The binder covers a mostly helical patch on an L,D-transpeptidase catalytic domain from Bacillota. Two helical stretches, joined by a short loop, present a mixture of hydrophobic and charged side chains.

Target sequence: MTIRVYKAQRALEAWRDGRCVLRAGVSLGPGAAEGRKLREGDLRTPEGGYFVCAKNASSKYYLSLGISYPNARDAREGFARGEITGEQLEAIISAEIGRRRPDWDTPLGGFVMIHGEHPGGRTGDWTAGCAALKNADMRALFEMAEIGDEVEILP

Starting nanobody (VHH): QVQLQESGGGLVQAGGSLRLSCTTSGLTISSAINSWFRQAPGEEREFVGAIFSSGGLTDYADSVKGRFTISRDNAKNTFYLQMNSLKTEDTAVYYCAAQDKKSKPPYGKSAYWGQGTQVTVSS

This is the structural model for those sequences.
Amino acid sequence: MTIRVYKAQRALEAWRDGRCVLRAGVSLGPGAAEGRKLREGDLRTPEGGYFVCAKNASSKYYLSLGISYPNARDAREGFARGEITGEQLEAIISAEIGRRRPDWDTPLGGFVMIHGEHPGGRTGDWTAGCAALKNADMRALFEMAEIGDEVEILP
Amino acid sequence: QVQLQESGGGLVQAGGSLRLSCTTSGLTISSAINSWFRQAPGEEREFVGAIFSSGGLTDYADSVKGRFTISRDNAKNTFYLQMNSLKTEDTAVYYCAAQDKKSKPPYGKSAYWGQGTQVTVSS
């Protein structure tokens, strides 16, 4: 299955066998329009190719799917900017090749999730860079999603 | 004093091959990340590829994957960029860099850089 997030449209789609099987609205963070995520704390949502690397049925925000940010491109660029070490670059690239969860504790940030609603009912761009769905849509997505499913995040 | 020097640049026709060398002194390259960058006029310096310590893992920019290969010879304190199937878009100044694997490259201070060698790919 492929999950597609369209940042400008604030939309999420799930695709299976060439068919769209879910379409939902998303809430992002206040940095979403400023470009793709580059580092911890920038409140931006990543752009590019990722995969589902975690599922959590006991989330503060109902249900969550962890996204494999940073990917190799994010890491190569962070390294070129001087923000991560060569050891951190090597580990992130190795994780992508092995389709494992990358190190989420580097200066590039991590813990980018697709998840359910704020428990206090917040609307608009309320996340720190994650993609938030209505709980009904998040439930439908969570039931279909598997570790390793592709996640494409588009401007 | 740590020094890196690129060599092997020049003019080559599209579809041709070229091998760049980075000769190092004052460091042990087997314990470092060894990388290549390039910069075309008016553009920012971009990552080309790296070989990690022990020579196990390598990584390359998508634009050069399958065409470029990094290798090293620890006995000569030299690492290489083999460039095959060259394109006019590969025209740039190529820089080698080396750093301690555990040091992050802060604003210009944790990596050692060569002076650059020009590669020009003609059609």
């Amino acid at each position: 299955m492929t999950i597609r997030v369209y940042k400008a449209q604030r939309a999420l789609e799930a695709w299976r066998d060439g068919r769209c099987v879910l379409r939902a609205g998303v809430s992002l963070g206040p940095g979403a329009a400023e470009g793709r995520k580059l580092r911890e704390g920038d409140l931006r949502t990543p752009e590019g190719g990722y995969f589902v690397c975690a599922k959590n049925a006991s989330s503060k925000y109902y249900l969550s799917l962890g996204i494999s940010y940073p990917n190799a491109r994010d890491a190569r660029e962070g390294f070129a900017r001087g923000e991560i070490t060569g050891e951190q670059l090597e580990a992130i690239i190795s994780a992508e090749i092995g389709r494992r969860r990358p190190d989420w504790d580097t200066p590039l940030g991590g813990f980018v999730m697709i998840h359910g609603e704020h428990p206090g009912g917040r609307t608009g761009d309320w996340t720190a860079g994650c993609a938030a769905l209505k709980n009904a849509d998040m439930r439908a997505l969570f039931e279909m999603a598997e570790i390793g499913d592709e996640v494409e995040i588009l401007p | 004093q740590v020094q890196l020097q690129e060599s092997g640049g020049g003019l080559v026709q599209a579809g041709g091959s070229l091998r760049l060398s980075c000769t190092t002194s004052g460091l042990t390259i087997s314990s470092a990340i060894n990388s290549w960058f390039r910069q075309a006029p008016g553009e920012e310096r971009e990552f080309v590829g790296a070989i990690f310590s022990s020579g196990g893992l390598t990584d390359y920019a998508d634009s050069v994957k399958g065409r470029f290969t990094i290798s090293r010879d620890n006995a000569k304190n030299t690492f290489y960029l083999q460039m095959n199937s060259l394109k006019t878009e590969d025209t740039a100044v190529y820089y080698c860099a080396a750093q301690d694997k555990k040091s992050k490259p802060p604003y210009g201070k944790s990596a050692y850089w060569g002076q650059g060698t020009q590669v020009t790919v003609s059609s």

Residues are numbered sequentially along each chain, not by an antibody scheme. All structures and binding effects here are computed rather than measured, and may be mistaken.

At the start, the binder's CDR2 lies along one helix, with Phe52 against the target's Leu89, Glu90 and Ile93. The binder's Asp59 forms a salt bridge with target Arg76 on the other helix, while CDR3 reaches target Phe79 and Thr85. This nanobody is the initial running best, and each design is built on the running best and compared with it.

With Ser103Gly in CDR3, predicted affinity decreases. The serine only grazes target Thr85, and the variant has no reliable placement on the target. Glycine may loosen the loop, since so faint a contact explains little.

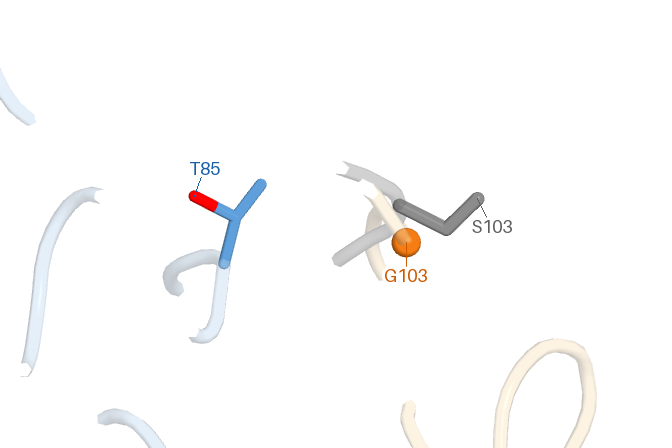
Ser103Gly near target Thr85, with the old side chain gray, the new one orange and target residues blue. The close-ups each come from a single predicted structure, whose polar contacts are dashed; only those that persist from model to model count as bonds in the text.

Leu57Ile in CDR2 makes the modelled interaction weaker. Leucine rests against target Glu90, whereas the isoleucine variant finds no convincing pose. Moving the branch closer to the backbone may fit poorly in this setting.

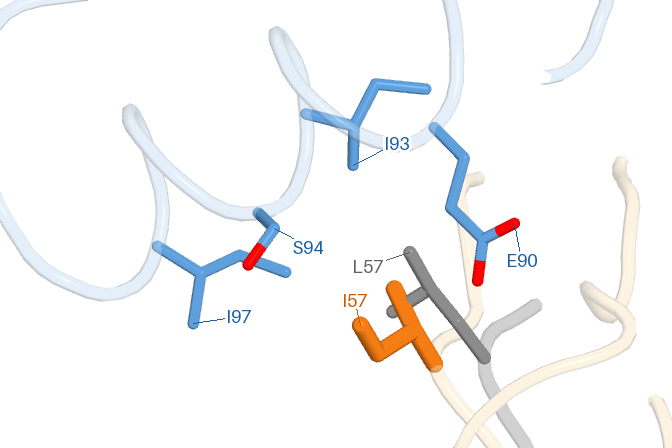
Leu57Ile beside target Glu90, Ile93, Ser94 and Ile97.

Lys102Met in CDR3 brings a predicted loss. The lysine brushes target Glu87, and with methionine the binding mode is uncertain. Removing a positive charge near an acidic residue could be the cost.

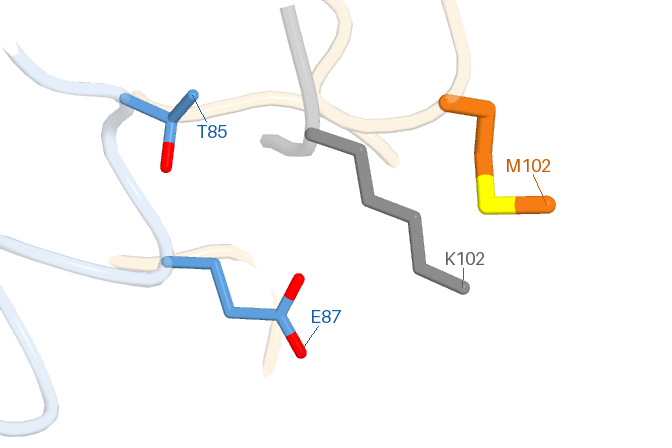
Lys102Met, overlaid on the earlier pose, near target Thr85 and Glu87.

Leu57Tyr+Lys104Ser is predicted to destabilize the complex. The original side chains lie against target Glu90 and Thr85, respectively, and no dependable pose emerges without them. Either the bulkier ring or the shortened CDR3 side chain could be responsible.

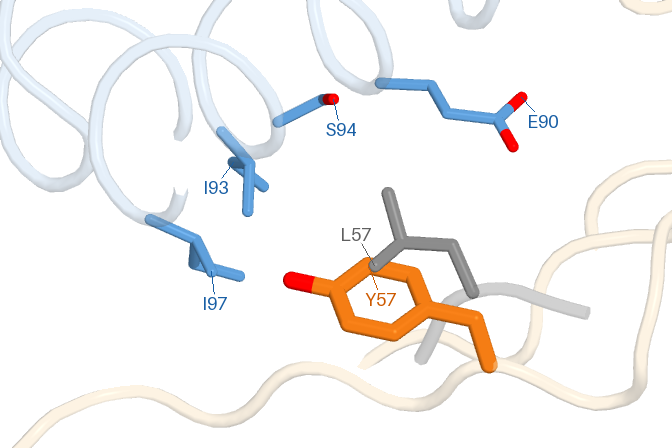
Leu57Tyr with target Glu90, Ile93, Ser94 and Ile97.

For Phe52Gln+Pro105Val, predicted binding is greatly reduced. The ring covering target Leu89, Glu90 and Ile93 is gone, as is a proline that skims Thr85, and the pose becomes uncertain. The ring is the likelier cause, though the pair cannot establish that.

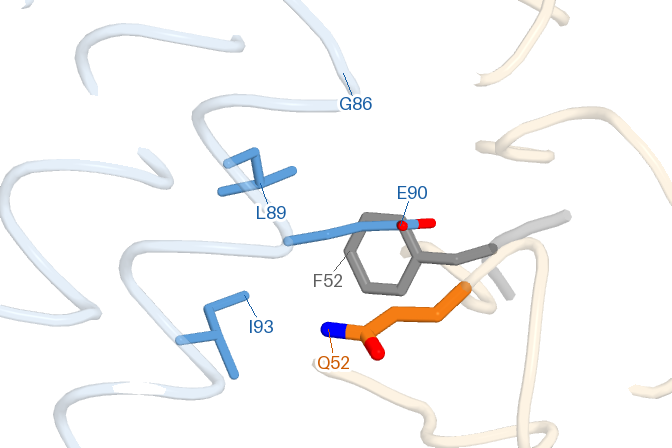
Phe52Gln facing target Gly86, Leu89, Glu90 and Ile93.

Phe52Asn gives a large predicted loss. This time the ring alone is removed, and again the binder cannot be placed reliably. A small polar amide is probably a poor cover for the target's hydrophobic Leu89 and Ile93.

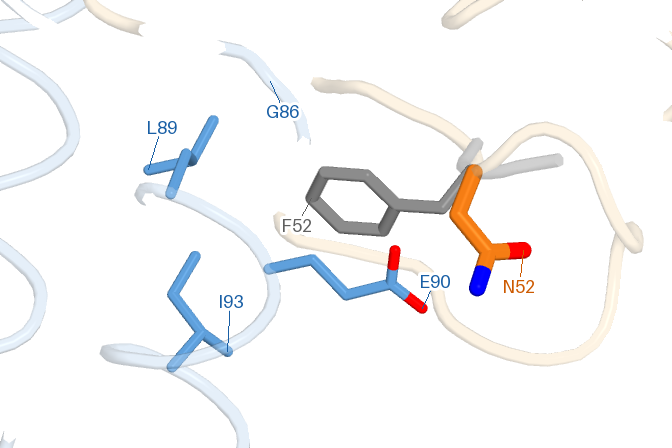
Phe52Asn, overlaid on the earlier pose, with target Gly86, Leu89, Glu90 and Ile93.

Leu57Ile+Pro105Ala leaves predicted binding essentially unchanged. Position 57 loosens its contact with target Glu90, and alanine touches Thr85 as lightly as proline does. Elsewhere, binder Asp62 gains a salt bridge with target Arg76, while binder Pro106 and Tyr107 meet target Glu83 and Phe79, perhaps in compensation. The starting nanobody remains the running best.

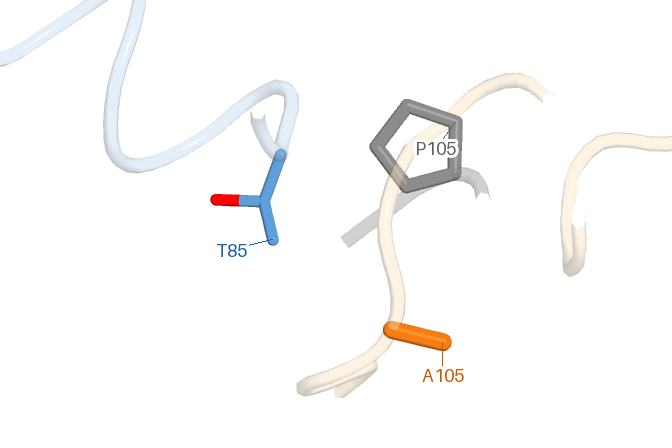
Pro105Ala near target Thr85, with the old binder overlaid on the new pose.

With Gly55Ser in CDR2, the modelled interaction gets stronger. Glycine makes no lasting contact, but serine forms a hydrogen bond to target Glu90. A small hydroxyl-bearing side chain suits a nearby carboxylate, which plausibly explains the gain. This design becomes the running best.

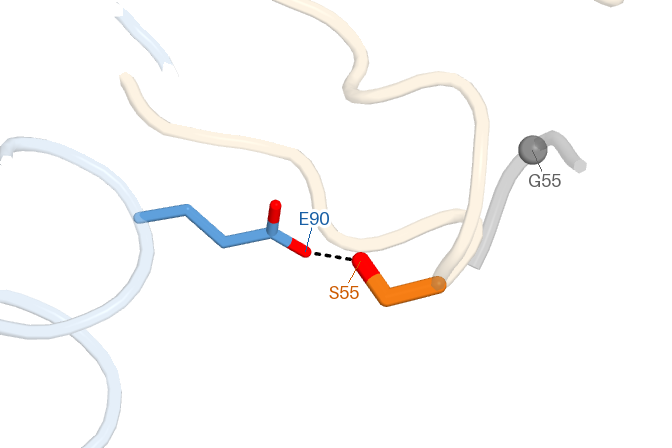
Gly55Ser beside target Glu90, with the old binder overlaid on the new pose.

Lys104Pro+Pro105Ala makes no appreciable difference to predicted affinity. In the running best, these CDR3 residues lie against target Gly82 and Phe79. Afterwards position 104 has no persistent partner and position 105 only grazes Thr85, so those contacts seem dispensable here. Neither substitution is kept.

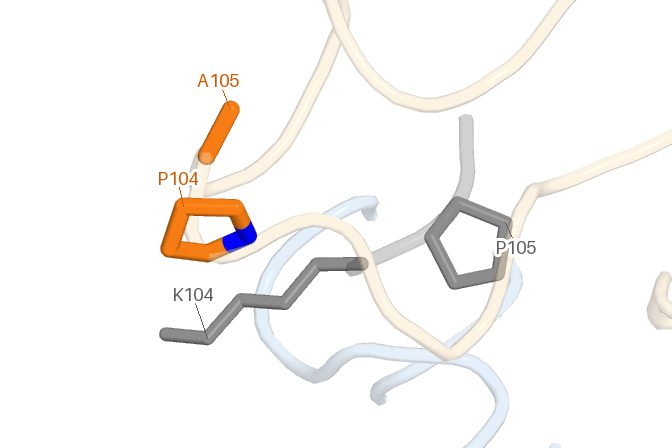
Lys104Pro+Pro105Ala, with the old binder overlaid on the new pose and no target residue close enough to draw.

Leu57Ile+Gln99Val is predicted to stabilize the complex. Leucine only skims the helix from target Glu90 to Ile97, whereas isoleucine settles against Ile93 and Ser94. Valine in CDR3, like glutamine, lightly touches target Phe79.

The pose also shifts. Binder Ile33 moves from target Gly86 to Phe79, where binder Pro106 joins it and Phe47 withdraws. Binder Lys101 now meets Gly86, and binder Lys65 no longer sits near the like-charged target Arg76. Both substitutions carry forward, but neither can take sole credit. Since Leu57Ile alone gave a predicted loss earlier, its value apparently depends on context.

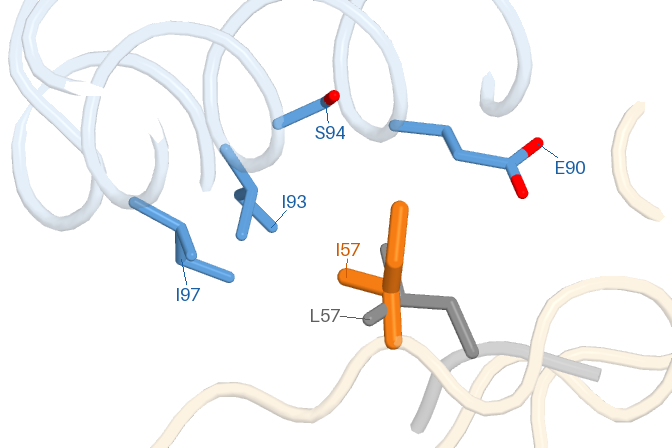
Leu57Ile with target Glu90, Ile93, Ser94 and Ile97.

Predicted affinity decreases sharply with Asp59Glu+Lys104Phe. Aspartate pairs with target Arg76 and rests on Ile93, while lysine lies against target Ile84. The variant has no trustworthy pose. Glutamate keeps the charge but may be too long, although the new CDR3 ring could also be at fault.

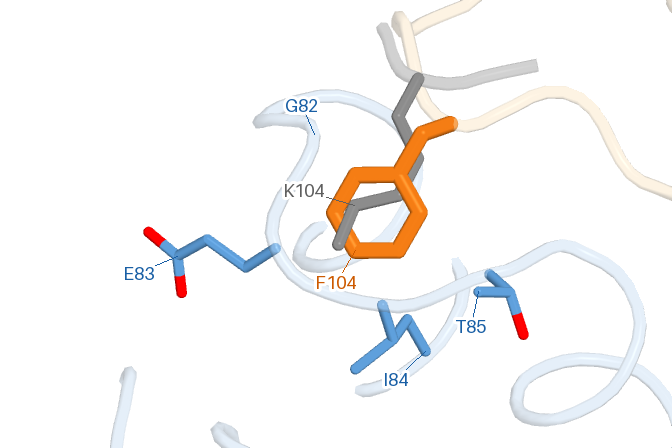
Lys104Phe near target Gly82, Glu83, Ile84 and Thr85.

Ile33Val in CDR1 makes the modelled interaction much weaker. Isoleucine contacts target Phe79, but valine sits against Gly86 in a shifted pose. Binder Phe37 gains a contact with target Ala80, yet binder Ile57 leaves target Ile93, and binder Lys101 loses its packing and backbone hydrogen bond with Gly86. One methylene group seems to help hold the whole arrangement in place.

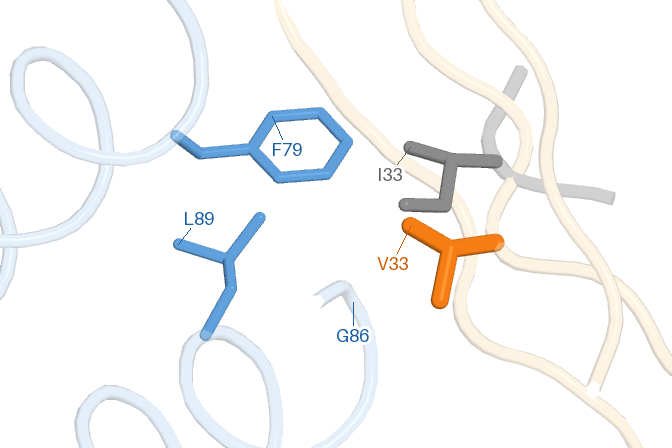
Ile33Val among target Phe79, Gly86 and Leu89.

Ile33Val+Ser103Gly also produces a large predicted loss. Both original residues touch target Phe79, the serine only faintly, and the variant's position is unresolved. Valine alone already causes a large drop, and glycine does not rescue it.

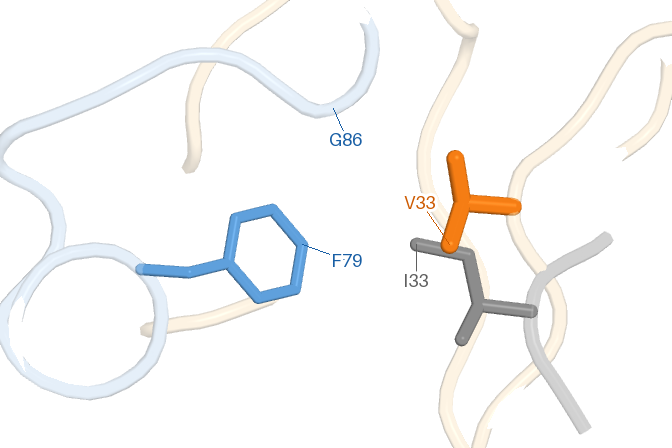
Ile33Val near target Phe79 and Gly86.

Ile33Tyr+Phe52His is predicted to destabilize the complex severely. It replaces the side chains covering target Phe79 and the Leu89, Glu90 and Ile93 patch, leaving no credible pose. Tyrosine may be too bulky and histidine too polar, but their effects cannot be separated.

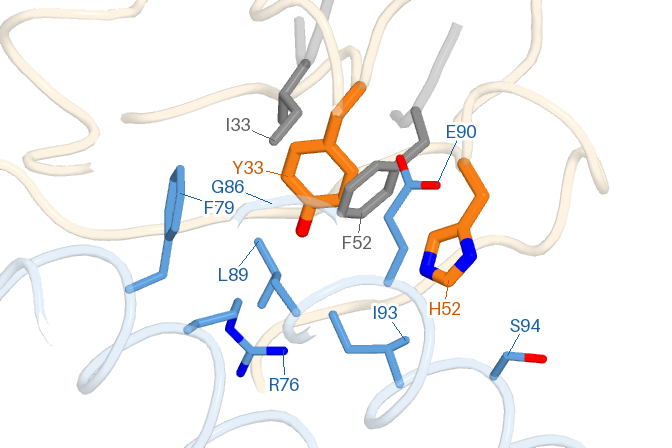
Ile33Tyr+Phe52His with target Arg76, Phe79, Leu89, Glu90 and Ile93.

With Ile29Leu+Asn34Leu in CDR1, predicted binding is improved. Neither position holds a steady contact with the target before or after, so contacts do not explain the result. An effect on the loop carrying Ile33 is possible. The pair enters the running best.

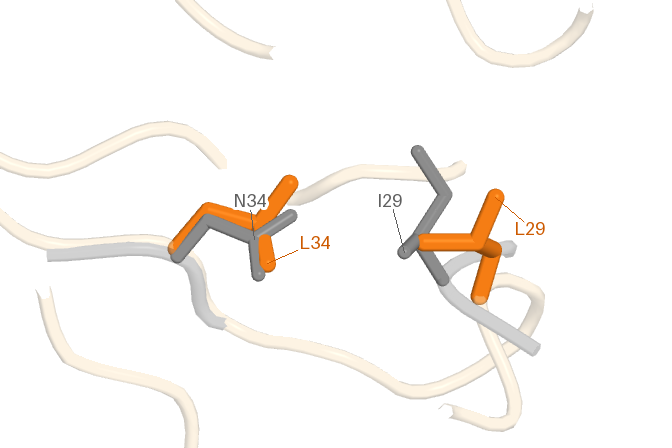
Ile29Leu+Asn34Leu, with no target residue close enough to draw.

The modelled interaction gets far weaker with Ser55Arg+Lys104Thr. Despite its positive charge, arginine does not replace serine's hydrogen bond to target Glu90 and finds no stable partner. Threonine trades lysine's contacts with target Gly82 and Glu83 for a light touch on Thr85. Binder Tyr60 also loses its backbone hydrogen bond to target Arg76. Given the earlier tolerance of proline at 104, position 55 is the likelier cause.

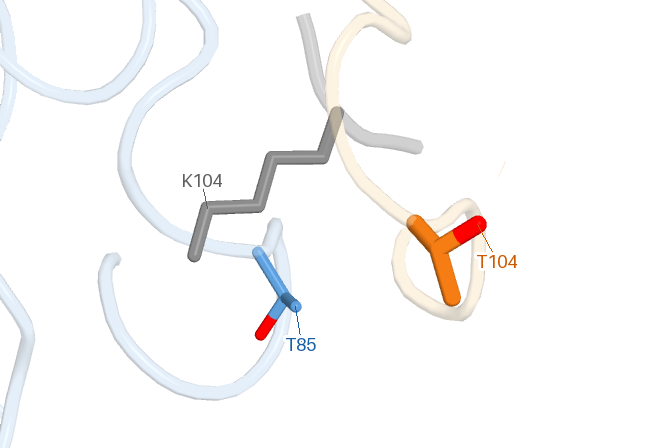
Lys104Thr near target Thr85, with the old binder overlaid on the new pose.

For Asp59Ala+Ser103Gln, predicted affinity decreases steeply. Alanine cannot form aspartate's salt bridge with target Arg76 and offers less surface to Ile93, while glutamine replaces a serine that brushes target Phe79. No reliable pose remains. The missing charge is the natural suspect, though it is not isolated.

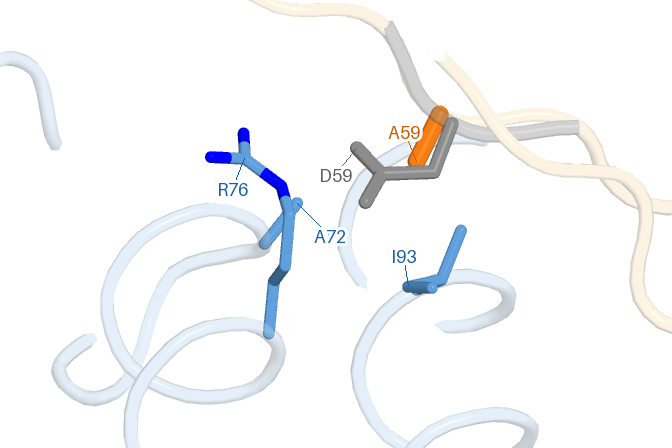
Asp59Ala, overlaid on the earlier pose, with target Ala72, Arg76 and Ile93.

Thr58Leu+Lys101His results in a large predicted loss. Position 58 grazes target Ile93 and Ile97 either way. Histidine keeps lysine's backbone hydrogen bond to target Gly86 and its packing against Gly86 and Glu87, and adds another hydrogen bond to the Gly86 backbone. However, the salt bridge with target Glu90 becomes a plain hydrogen bond, binder Ile57 leaves target Ile93, and binder Tyr60 releases target Arg76. Weaker charge pairing, a disturbed CDR2 or both could be responsible.

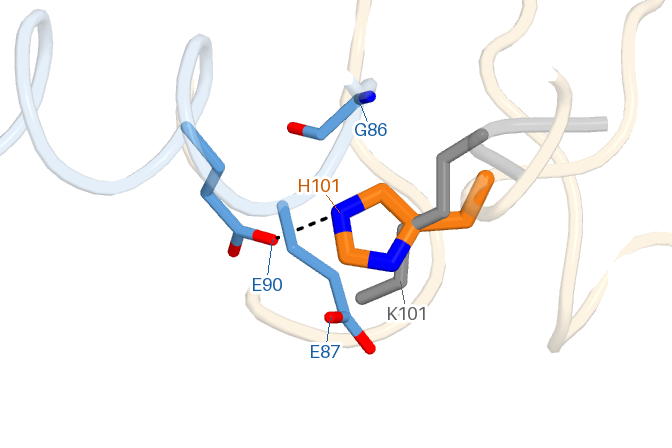
Lys101His with target Gly86, Glu87 and Glu90.

The best design overall carries Ile29Leu+Asn34Leu+Gly55Ser+Leu57Ile+Gln99Val. Its predicted binding is greatly improved over the start, and its interface is modelled with confidence.

Final sequence: QVQLQESGGGLVQAGGSLRLSCTTSGLTLSSAILSWFRQAPGEEREFVGAIFSSSGITDYADSVKGRFTISRDNAKNTFYLQMNSLKTEDTAVYYCAAVDKKSKPPYGKSAYWGQGTQVTVSS

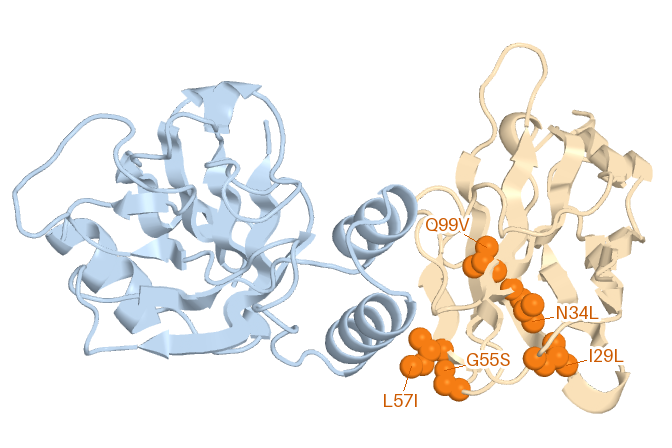
The final complex, with the target pale blue, the binder pale orange and side chains that differ from the start shown as orange spheres.

The predictions favor a binder that covers two hydrophobic areas of this target. Binder Phe52 supplies an aromatic ring over target Leu89 and Ile93, with Ile57 against Ile93 and Ser94. Binder Ile33, Val99, Pro106 and Tyr107 gather around target Phe79.

They also favor well-placed partners for the target's charges. Target Arg76 takes the short acidic side chain of binder Asp59, the backbone of Tyr60 and the ring of Phe47. Target Glu90 takes the hydroxyl of binder Ser55 and the positive charge of Lys101, whose backbone also bonds to target Gly86. Away from the interface, the leucine pair at binder positions 29 and 34 is favored, while positions 104 and 105 tolerate some change.

The clearest things to avoid in the binder are a small polar residue at 52 and shortening Ile33 to valine. Glycine at 103 and methionine at 102 also bring predicted losses. Replacing Ser55, Asp59 or Lys101 looks unfavorable too, although that evidence comes only from paired substitutions.